# A minibinder against an Eikenella immunity protein 30 domain

## The starting design

The starting design was a 72-residue minibinder that laid three strands, a loop and a helix against a largely helical target, an Immunity protein 30 domain-containing protein from Eikenella.

Target sequence: MKNVLEYNRILSKYRGDFDNYWYDYLVFNAIEIIDKFNDSEWEFLLNDLKNKKDELWYVAFIDTLSEIENFHNALASCILIFDKSSYEVQVSIIDTMNSILGTKKVTRDIMKKIKYIVVDFAPKSSIDSIVFHSLLSKLDHSK

Starting sequence: MAEKYELLDEFEREEDGVLYVLLKVRDKETGRLRRILLVKKNGKWTALFAPSIRKLREIIEISEEKAKEFQQ

Computed backbone of the complex, before any changes:
Amino acid sequence: MKNVLEYNRILSKYRGDFDNYWYDYLVFNAIEIIDKFNDSEWEFLLNDLKNKKDELWYVAFIDTLSEIENFHNALASCILIFDKSSYEVQVSIIDTMNSILGTKKVTRDIMKKIKYIVVDFAPKSSIDSIVFHSLLSKLDHSK
Amino acid sequence: MAEKYELLDEFEREEDGVLYVLLKVRDKETGRLRRILLVKKNGKWTALFAPSIRKLREIIEISEEKAKEFQQ
Repeated sequence: MKNVLEYNRILSKYRGDFDNYWYDYLVFNAIEIIDKFNDSEWEFLLNDLKNKKDELWYVAFIDTLSEIENFHNALASCILIFDKSSYEVQVSIIDTMNSILGTKKVTRDIMKKIKYIVVDFAPKSSIDSIVFHSLLSKLDHSK
Repeated sequence: MAEKYELLDEFEREEDGVLYVLLKVRDKETGRLRRILLVKKNGKWTALFAPSIRKLREIIEISEEKAKEFQQ
């Protein structure tokens, strides 16, 4: 649980959209720590995601997921929290899943699960629409 | 661009007569992820750089508000 505590400590420093220190430095420190998670630490984190957390924590969390080695658990996290997440967190999740699917291959069953959870997403801006349709394109063309 | 950035993903979509190309790249020197949005409107391209989609959206929203102010 040492790595979970350190990961959460780093995420707690995120101050939002204008936090250049997070985007340039802290996010990579967080990624380094979560890449050290053993199965027990991942099981703890995935169960803890069922608890209510601050929106800012979720945004920071999702920002780390597109780059981590354990992309299966990254996708599992995204799938687990999508429906209960705010619009802003849902956009971040769509962006992250789009990034993972741009470089990684996953099973058809995972692709169907992702499509099912995002099918009703209604983007509120052109940029959100573009990233959403980028994800949909990958889900429709994958084998 | 290829010398500085590794292309990780690319997606193109036209909405309301505006062509968008969304790129995800890795800065080869720092390892950092960046988003590049190329926008073609009225035959002209512009490029926007941001660390995330949320930041990219903010940049565009600010630019649109400023453009409306100048049209008045």

Binder Tyr20, Leu22, Leu37, Ile53 and Ile60 gathered around a hydrophobic patch formed by target Ile127, Ile130 and Val131. Strand 1 ran past target His133 and Ser134, the loop met target Tyr23, and several binder arginines paired with acidic target residues. All structures and outcomes here came from computation, with no affinity measured.

## Strand 3 and the acidic surface

The first design combined p.Leu33Arg in strand 3 with p.Pro51Val in the loop, for a large predicted gain. Leu33 had only rested against target Glu67, whereas arginine formed salt bridges with target Asp63 and Glu67 and a hydrogen bond to Ser66. Valine kept the proline's contact with target Tyr23. Matching a positive charge to an acidic patch was the likely benefit, although neither substitution was tested alone. Both were carried forward.

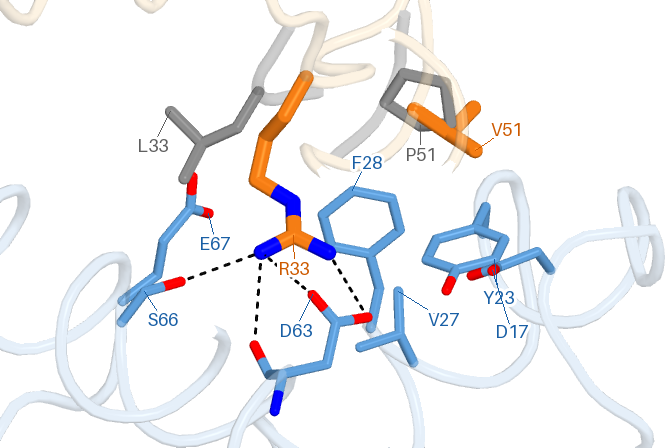
The p.Leu33Arg and p.Pro51Val sites, with old side chains in gray, new ones in orange and target residues, including Tyr23, Asp63, Ser66 and Glu67, in blue. Dashes in these pictures mark polar contacts in a single prediction; some don't hold up in repeat predictions, and the text doesn't count them.

Also in strand 3, p.Arg34Met was predicted to stabilize the complex. Arg34 had paired with target Asp24, and methionine made no lasting target contact. However, binder Arg32, which also paired with Asp24, gained a hydrogen bond to target Asn20, and binder Ile53 reached target Val91. Relief of crowding between the arginines may have helped. This design became the parent sequence.

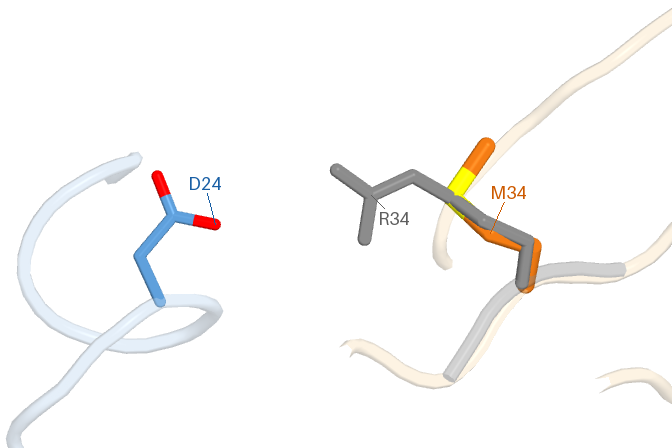
The p.Arg34Met site beside target Asp24.

At the next position, p.Arg35Ser gave a predicted loss. The salt bridge to target Asp95 disappeared, as did the hydrogen bond from binder Lys24 to target Ser99. Serine, short and uncharged, presumably could not replace the long reach of arginine. The parent sequence was retained.

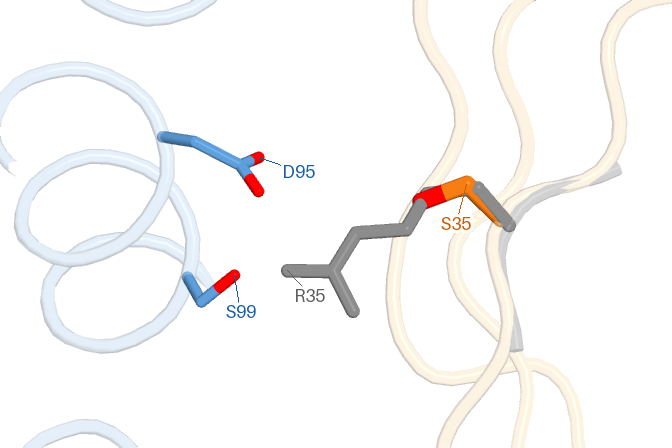
The p.Arg35Ser site with target Asp95 and Ser99.

Pairing p.Tyr20Asp in strand 2 with p.Arg33His was predicted to destabilize the complex greatly. Histidine still touched and hydrogen-bonded to target Glu67, but lacked the arginine's salt bridges and its bond to target Ser66. Aspartate stayed against target Ile130, putting a charge where an aromatic ring had been. Either substitution could have been costly, and neither was kept.

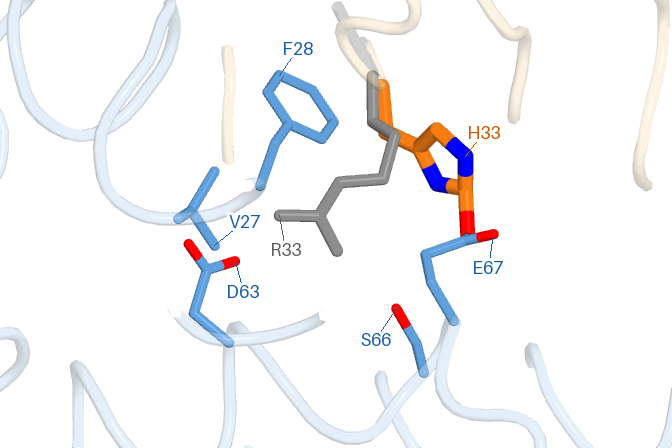
The p.Arg33His site with target Asp63, Ser66 and Glu67.

## Strand 1 and helix 1

With p.Asp9Tyr in strand 1, predicted stability was essentially unchanged. A salt bridge to target Lys138 gave way to packing against target Asp95 and Asn98, with a hydrogen bond to Asp95. The old and new interactions apparently had similar value, and the parent sequence kept its aspartate.

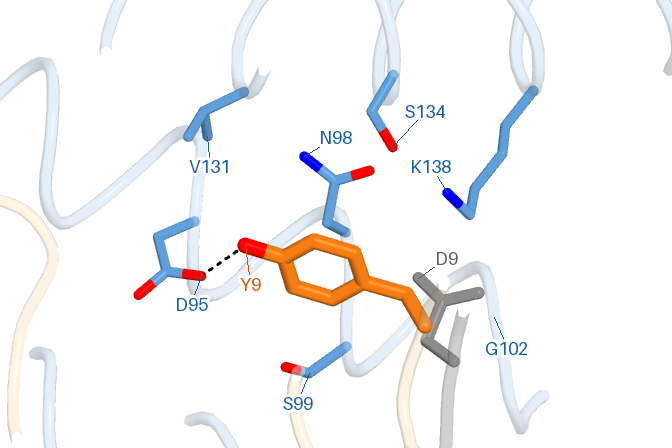
The p.Asp9Tyr site with target Asp95, Asn98 and Lys138.

In helix 1, p.Ile53Met together with p.Arg57Trp produced a large predicted loss. Methionine touched the same target residues as isoleucine: Val91, Asp95, Ile127 and Val131. Tryptophan found no steady partner, whereas Arg57 had bridged target Glu88 and Asp128 and lain against Ser125 and Ile127. The missing charge was the more visible explanation, but a poorer fit of methionine could not be excluded. Both were discarded.

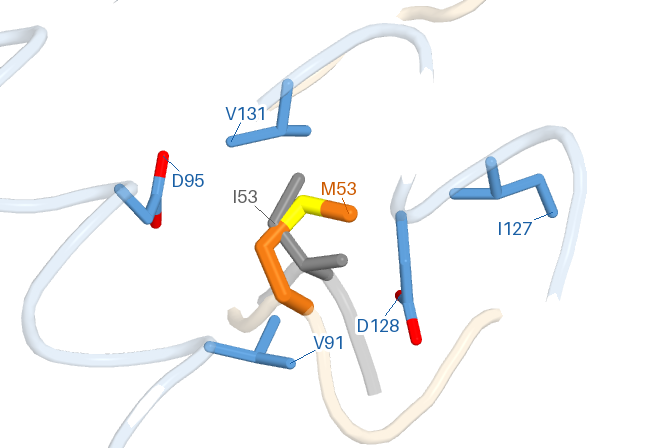
The p.Ile53Met site with target Val91, Asp95, Ile127 and Val131.

A design carrying p.Phe11Asn in strand 1 and p.Ile53His was predicted to destabilize the complex. Asn11 hydrogen-bonded to target Asn98 and Ser134 but lost the phenylalanine's packing on His133. His53 added a hydrogen bond to target Asp128 and left Asp95. The new bonds apparently did not repay the loss of nonpolar side chains, and the parent sequence stood.

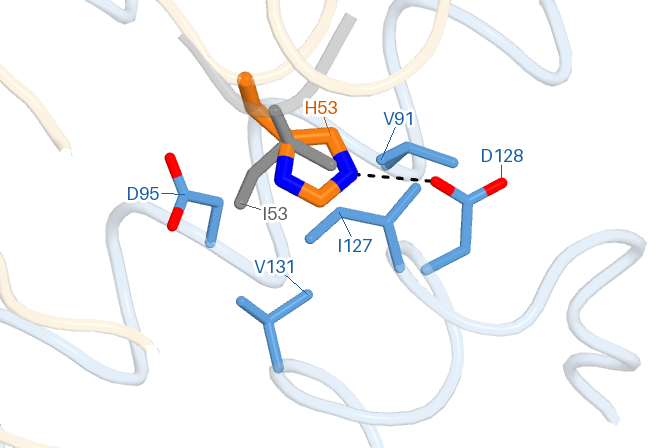
The p.Ile53His site with target Val91, Asp95, Ile127, Asp128 and Val131.

## The loop and the neighboring sheet

The loop substitution p.Val51Tyr resulted in a predicted loss. Tyrosine still packed on target Tyr23 and added a hydrogen bond to target Asp24, but binder Arg32 lost its bond to target Asn20. The bulkier ring may have disturbed that neighboring interaction, so the extra bond was no guide to the outcome. Valine stayed.

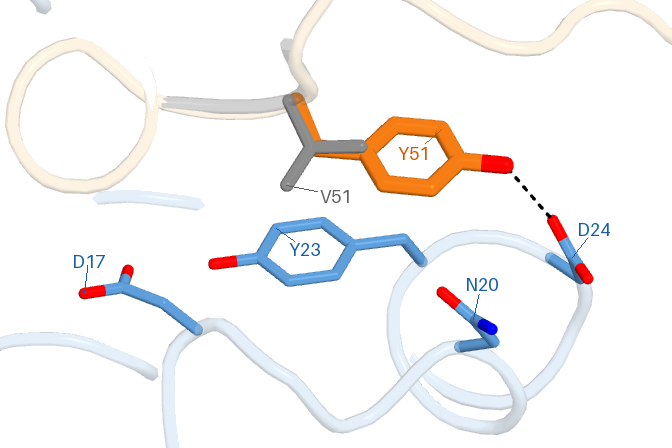
The p.Val51Tyr site with target Asn20, Tyr23 and Asp24.

Combining p.Glu15Asp in strand 1 with p.Arg32Met in strand 3 was predicted to destabilize the complex. The shorter acid hydrogen-bonded to target Ser126 instead of Ser129 and no longer touched Ile130. Methionine lay against target Tyr23, without the arginine's bonds to Asn20 and Asp24. Lost reach and lost charge could both have contributed, and the pair was dropped.

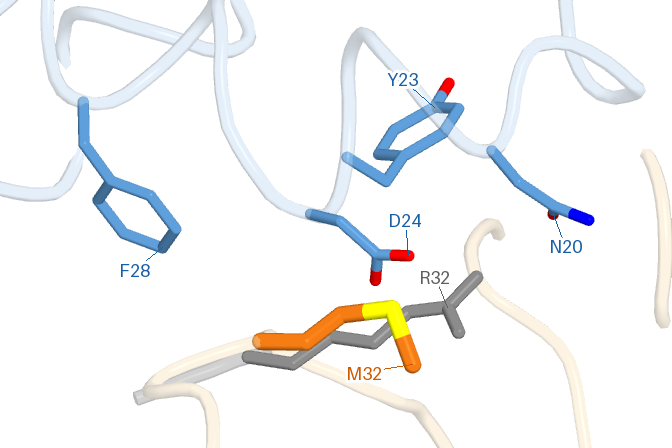
The p.Arg32Met site with target Asn20, Tyr23 and Asp24.

For p.Leu22Met in strand 2 with p.Leu56Met in helix 1, the result was a predicted loss. Leu22 had sat on target Ile130 and Val131, but Met22 only grazed Ile127. Met56 preserved that position's contact with Ile127. Branched leucine seemed to fit this patch better than flexible methionine, although the cost could not be assigned to one site. Both leucines were retained.

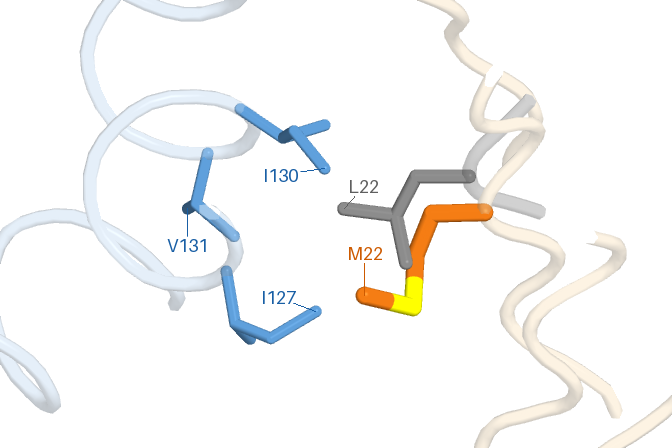
The p.Leu22Met site with target Ile127, Ile130 and Val131.

The strand 3 pair p.Arg32His and p.Arg35Asn was predicted to destabilize the complex. Histidine touched target Tyr23 and hydrogen-bonded to Asp24, but gave up the salt bridge there and the bond to Asn20. Asn35, like serine before it, failed to engage target Asp95, and binder Lys24 again let go of target Ser99. This was consistent with a preference for long, positive side chains, and the parent sequence was unchanged.

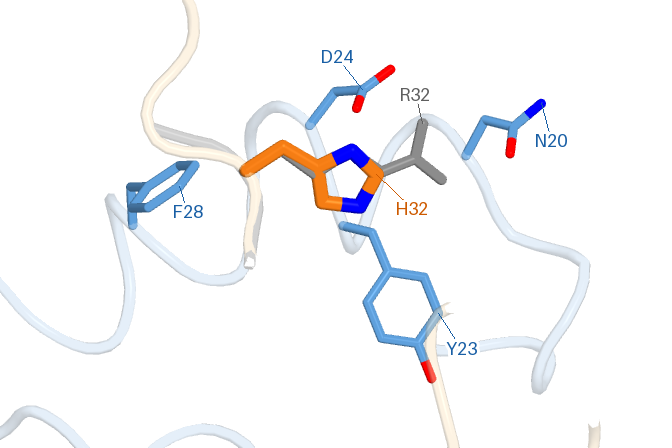
The p.Arg32His site with target Asn20, Tyr23 and Asp24.

## Charged side chains in helix 1 and strand 2

Reversing a charge in helix 1 with p.Glu58Arg made no appreciable difference to the prediction. Glutamate had only brushed target Phe18, and arginine made no persistent contact. The position probably lay too far toward the edge for its charge to matter, and the substitution was not adopted.

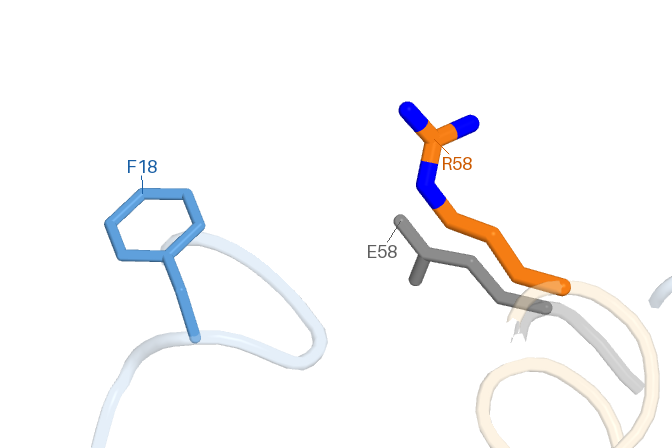
The p.Glu58Arg site near target Phe18.

In strand 2, p.Arg26Tyr brought a large predicted loss. Tyrosine had no steady target contact in place of the salt bridge to target Glu67. Binder Lys24 took up Glu67, binder Leu8 and Asp9 met target Thr103 and Gly102, and binder Arg32 lost its bonds to target Asn20 and Asp24. Such scattered changes suggested that Arg26 had helped hold the whole sheet in position. It remained in the parent sequence.

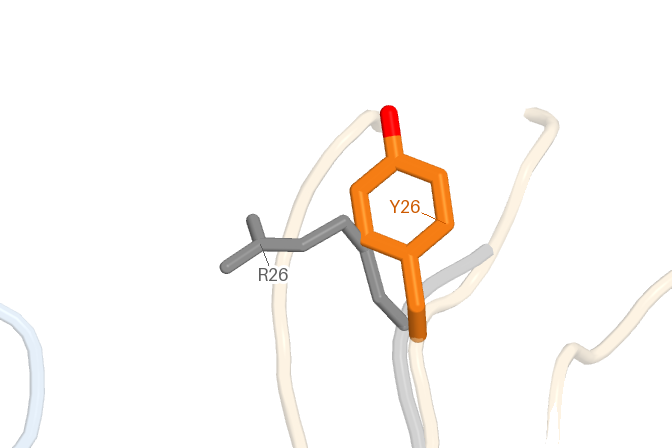
The p.Arg26Tyr site, with the old binder superimposed on the new pose and no target residue near enough to draw.

The helix 1 substitution p.Arg54Asn left predicted stability about level. Asparagine gave up the salt bridge to target Asp17 and the contact with Val59, but kept a hydrogen bond to Ser92, bonded to the Glu88 backbone and packed on Val91. Meanwhile, binder Lys55 paired with target Asp17, which may have compensated for the missing arginine. The substitution was not carried forward.

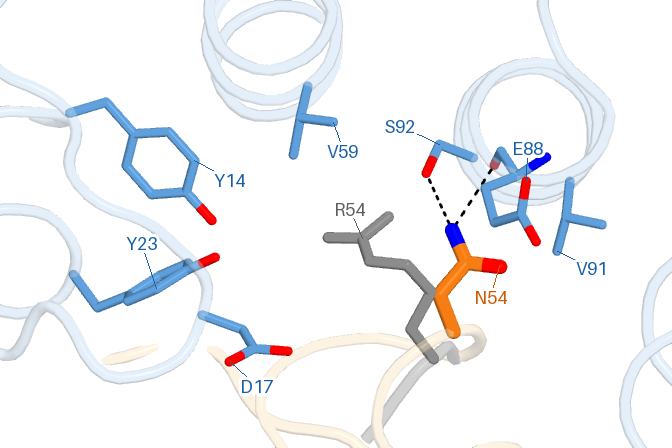
The p.Arg54Asn site with target Asp17, Val59, Glu88, Val91 and Ser92.

## Packing around strand 1 and the loop

Joining p.Phe11Asn to p.Ile53Val was predicted to destabilize the complex severely. Asn11 again traded packing on target His133 for hydrogen bonds. Valine kept target Asp95 and Ile127 but fell short of Val91 and Val131. The earlier Asn11 design with His53 had reached both valines and suffered less, suggesting that position 53 needed enough bulk to span the patch. Neither substitution was kept.

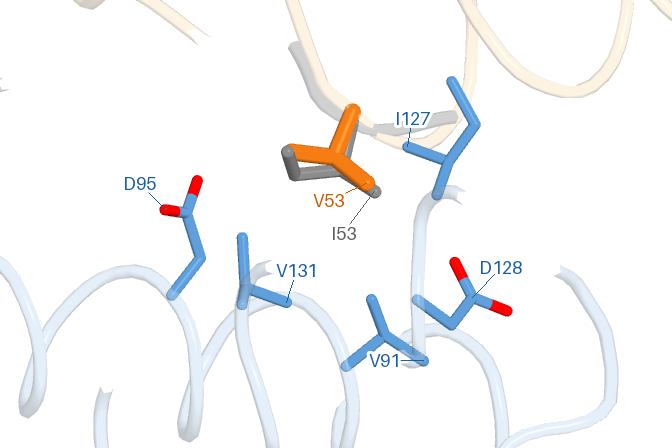
The p.Ile53Val site with target Val91, Asp95, Ile127 and Val131.

A design with p.Phe11His and p.Leu56Met showed a predicted loss. His11 touched target Ser134 but not His133, and binder Glu15 lost its bond to target Ser129, as in the Asn11 designs. Met56 still rested on target Ile127. The pattern pointed to the nonpolar phenylalanine ring as a support for strand 1, though position 11 was never changed alone. The parent sequence was retained.

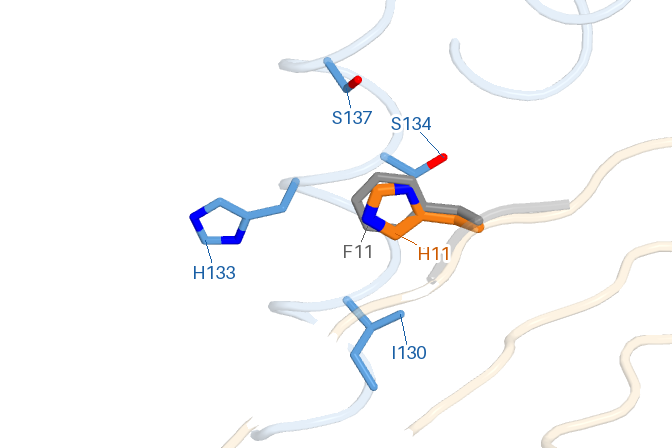
The p.Phe11His site with target Ile130, His133 and Ser134.

Back in the loop, p.Val51Met was predicted to destabilize the complex. Methionine maintained the contact with target Tyr23, but binder Arg32 lost its hydrogen bond to target Asn20, just as it had with Tyr51. Both results suggested that a compact side chain suited this spot, and valine was kept.

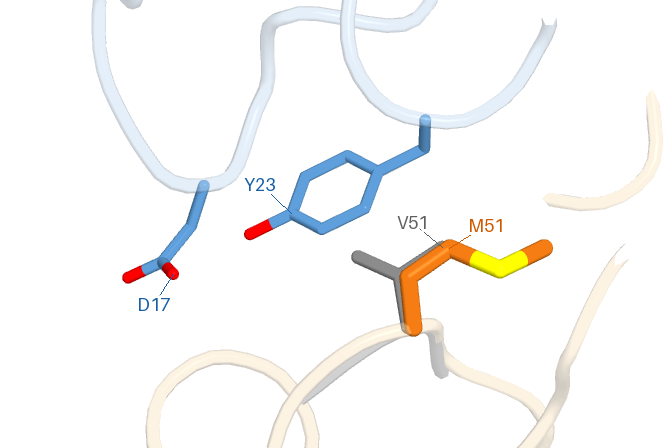
The p.Val51Met site with target Asp17 and Tyr23.

In strand 1, p.Arg13Asn caused a large predicted loss. Arginine had lain along target Ile130 and His133 and hydrogen-bonded to the latter, while asparagine scarcely reached Ile130. Binder Glu15 also lost target Ser129, and binder Leu22 lost target Val131. The long side chain probably supplied packing that steadied its neighbors as well, and it was retained.

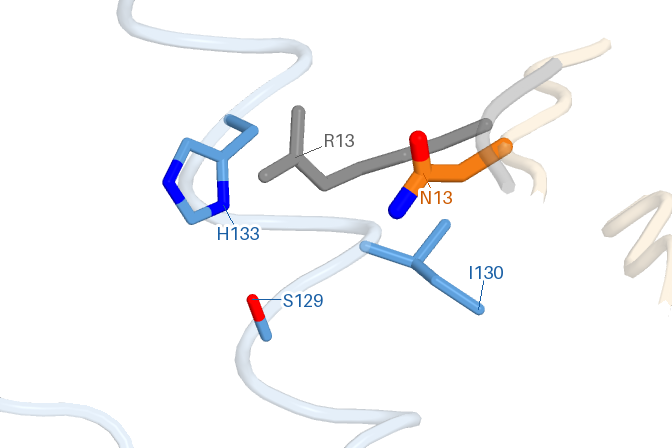
The p.Arg13Asn site with target Ser129, Ile130 and His133.

## What the target wants from a binder

The best design overall carried p.Leu33Arg, p.Arg34Met and p.Pro51Val. It represented a large predicted gain over the start, and its interface was modelled with confidence.

Final sequence: MAEKYELLDEFEREEDGVLYVLLKVRDKETGRRMRILLVKKNGKWTALFAVSIRKLREIIEISEEKAKEFQQ

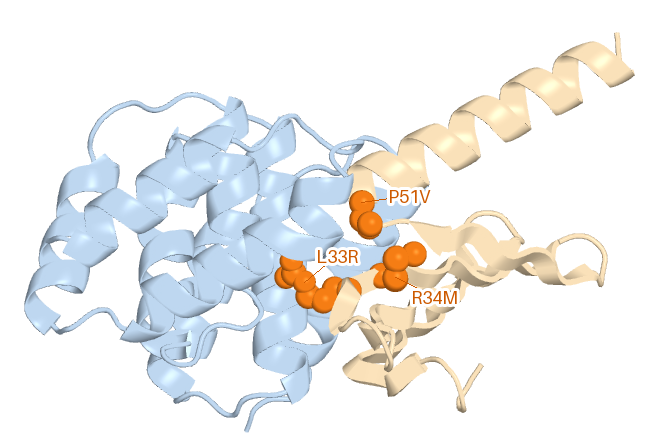
The whole final complex, with the target in pale blue, the binder in pale orange and side chains that differ from the start as orange spheres.

The predictions favored long, positive side chains facing the target's acidic surface. Single substitutions gave the clearest evidence for binder Arg26 at target Glu67 and binder Arg35 at target Asp95. Paired substitutions also supported binder Arg33 at target Asp63 and Glu67, binder Arg32 at target Asp24 and Asn20, and binder Arg57 at target Glu88 and Asp128. Positive charge was not useful everywhere: methionine was preferred at binder position 34, and asparagine did about as well as arginine at 54.

Along the target surface from Ile127 to Ser134, the predictions favored close packing. Binder Arg13 had direct support, while the case for binder Phe11, Tyr20, Leu22 and Ile53 rested on paired substitutions. Compact valine suited binder position 51 beside target Tyr23, and positions 9 and 58 tolerated the alternatives tried.

The predictions argued against shortening or neutralizing the anchoring arginines, enlarging position 51, and trading nonpolar packing for extra hydrogen bonds.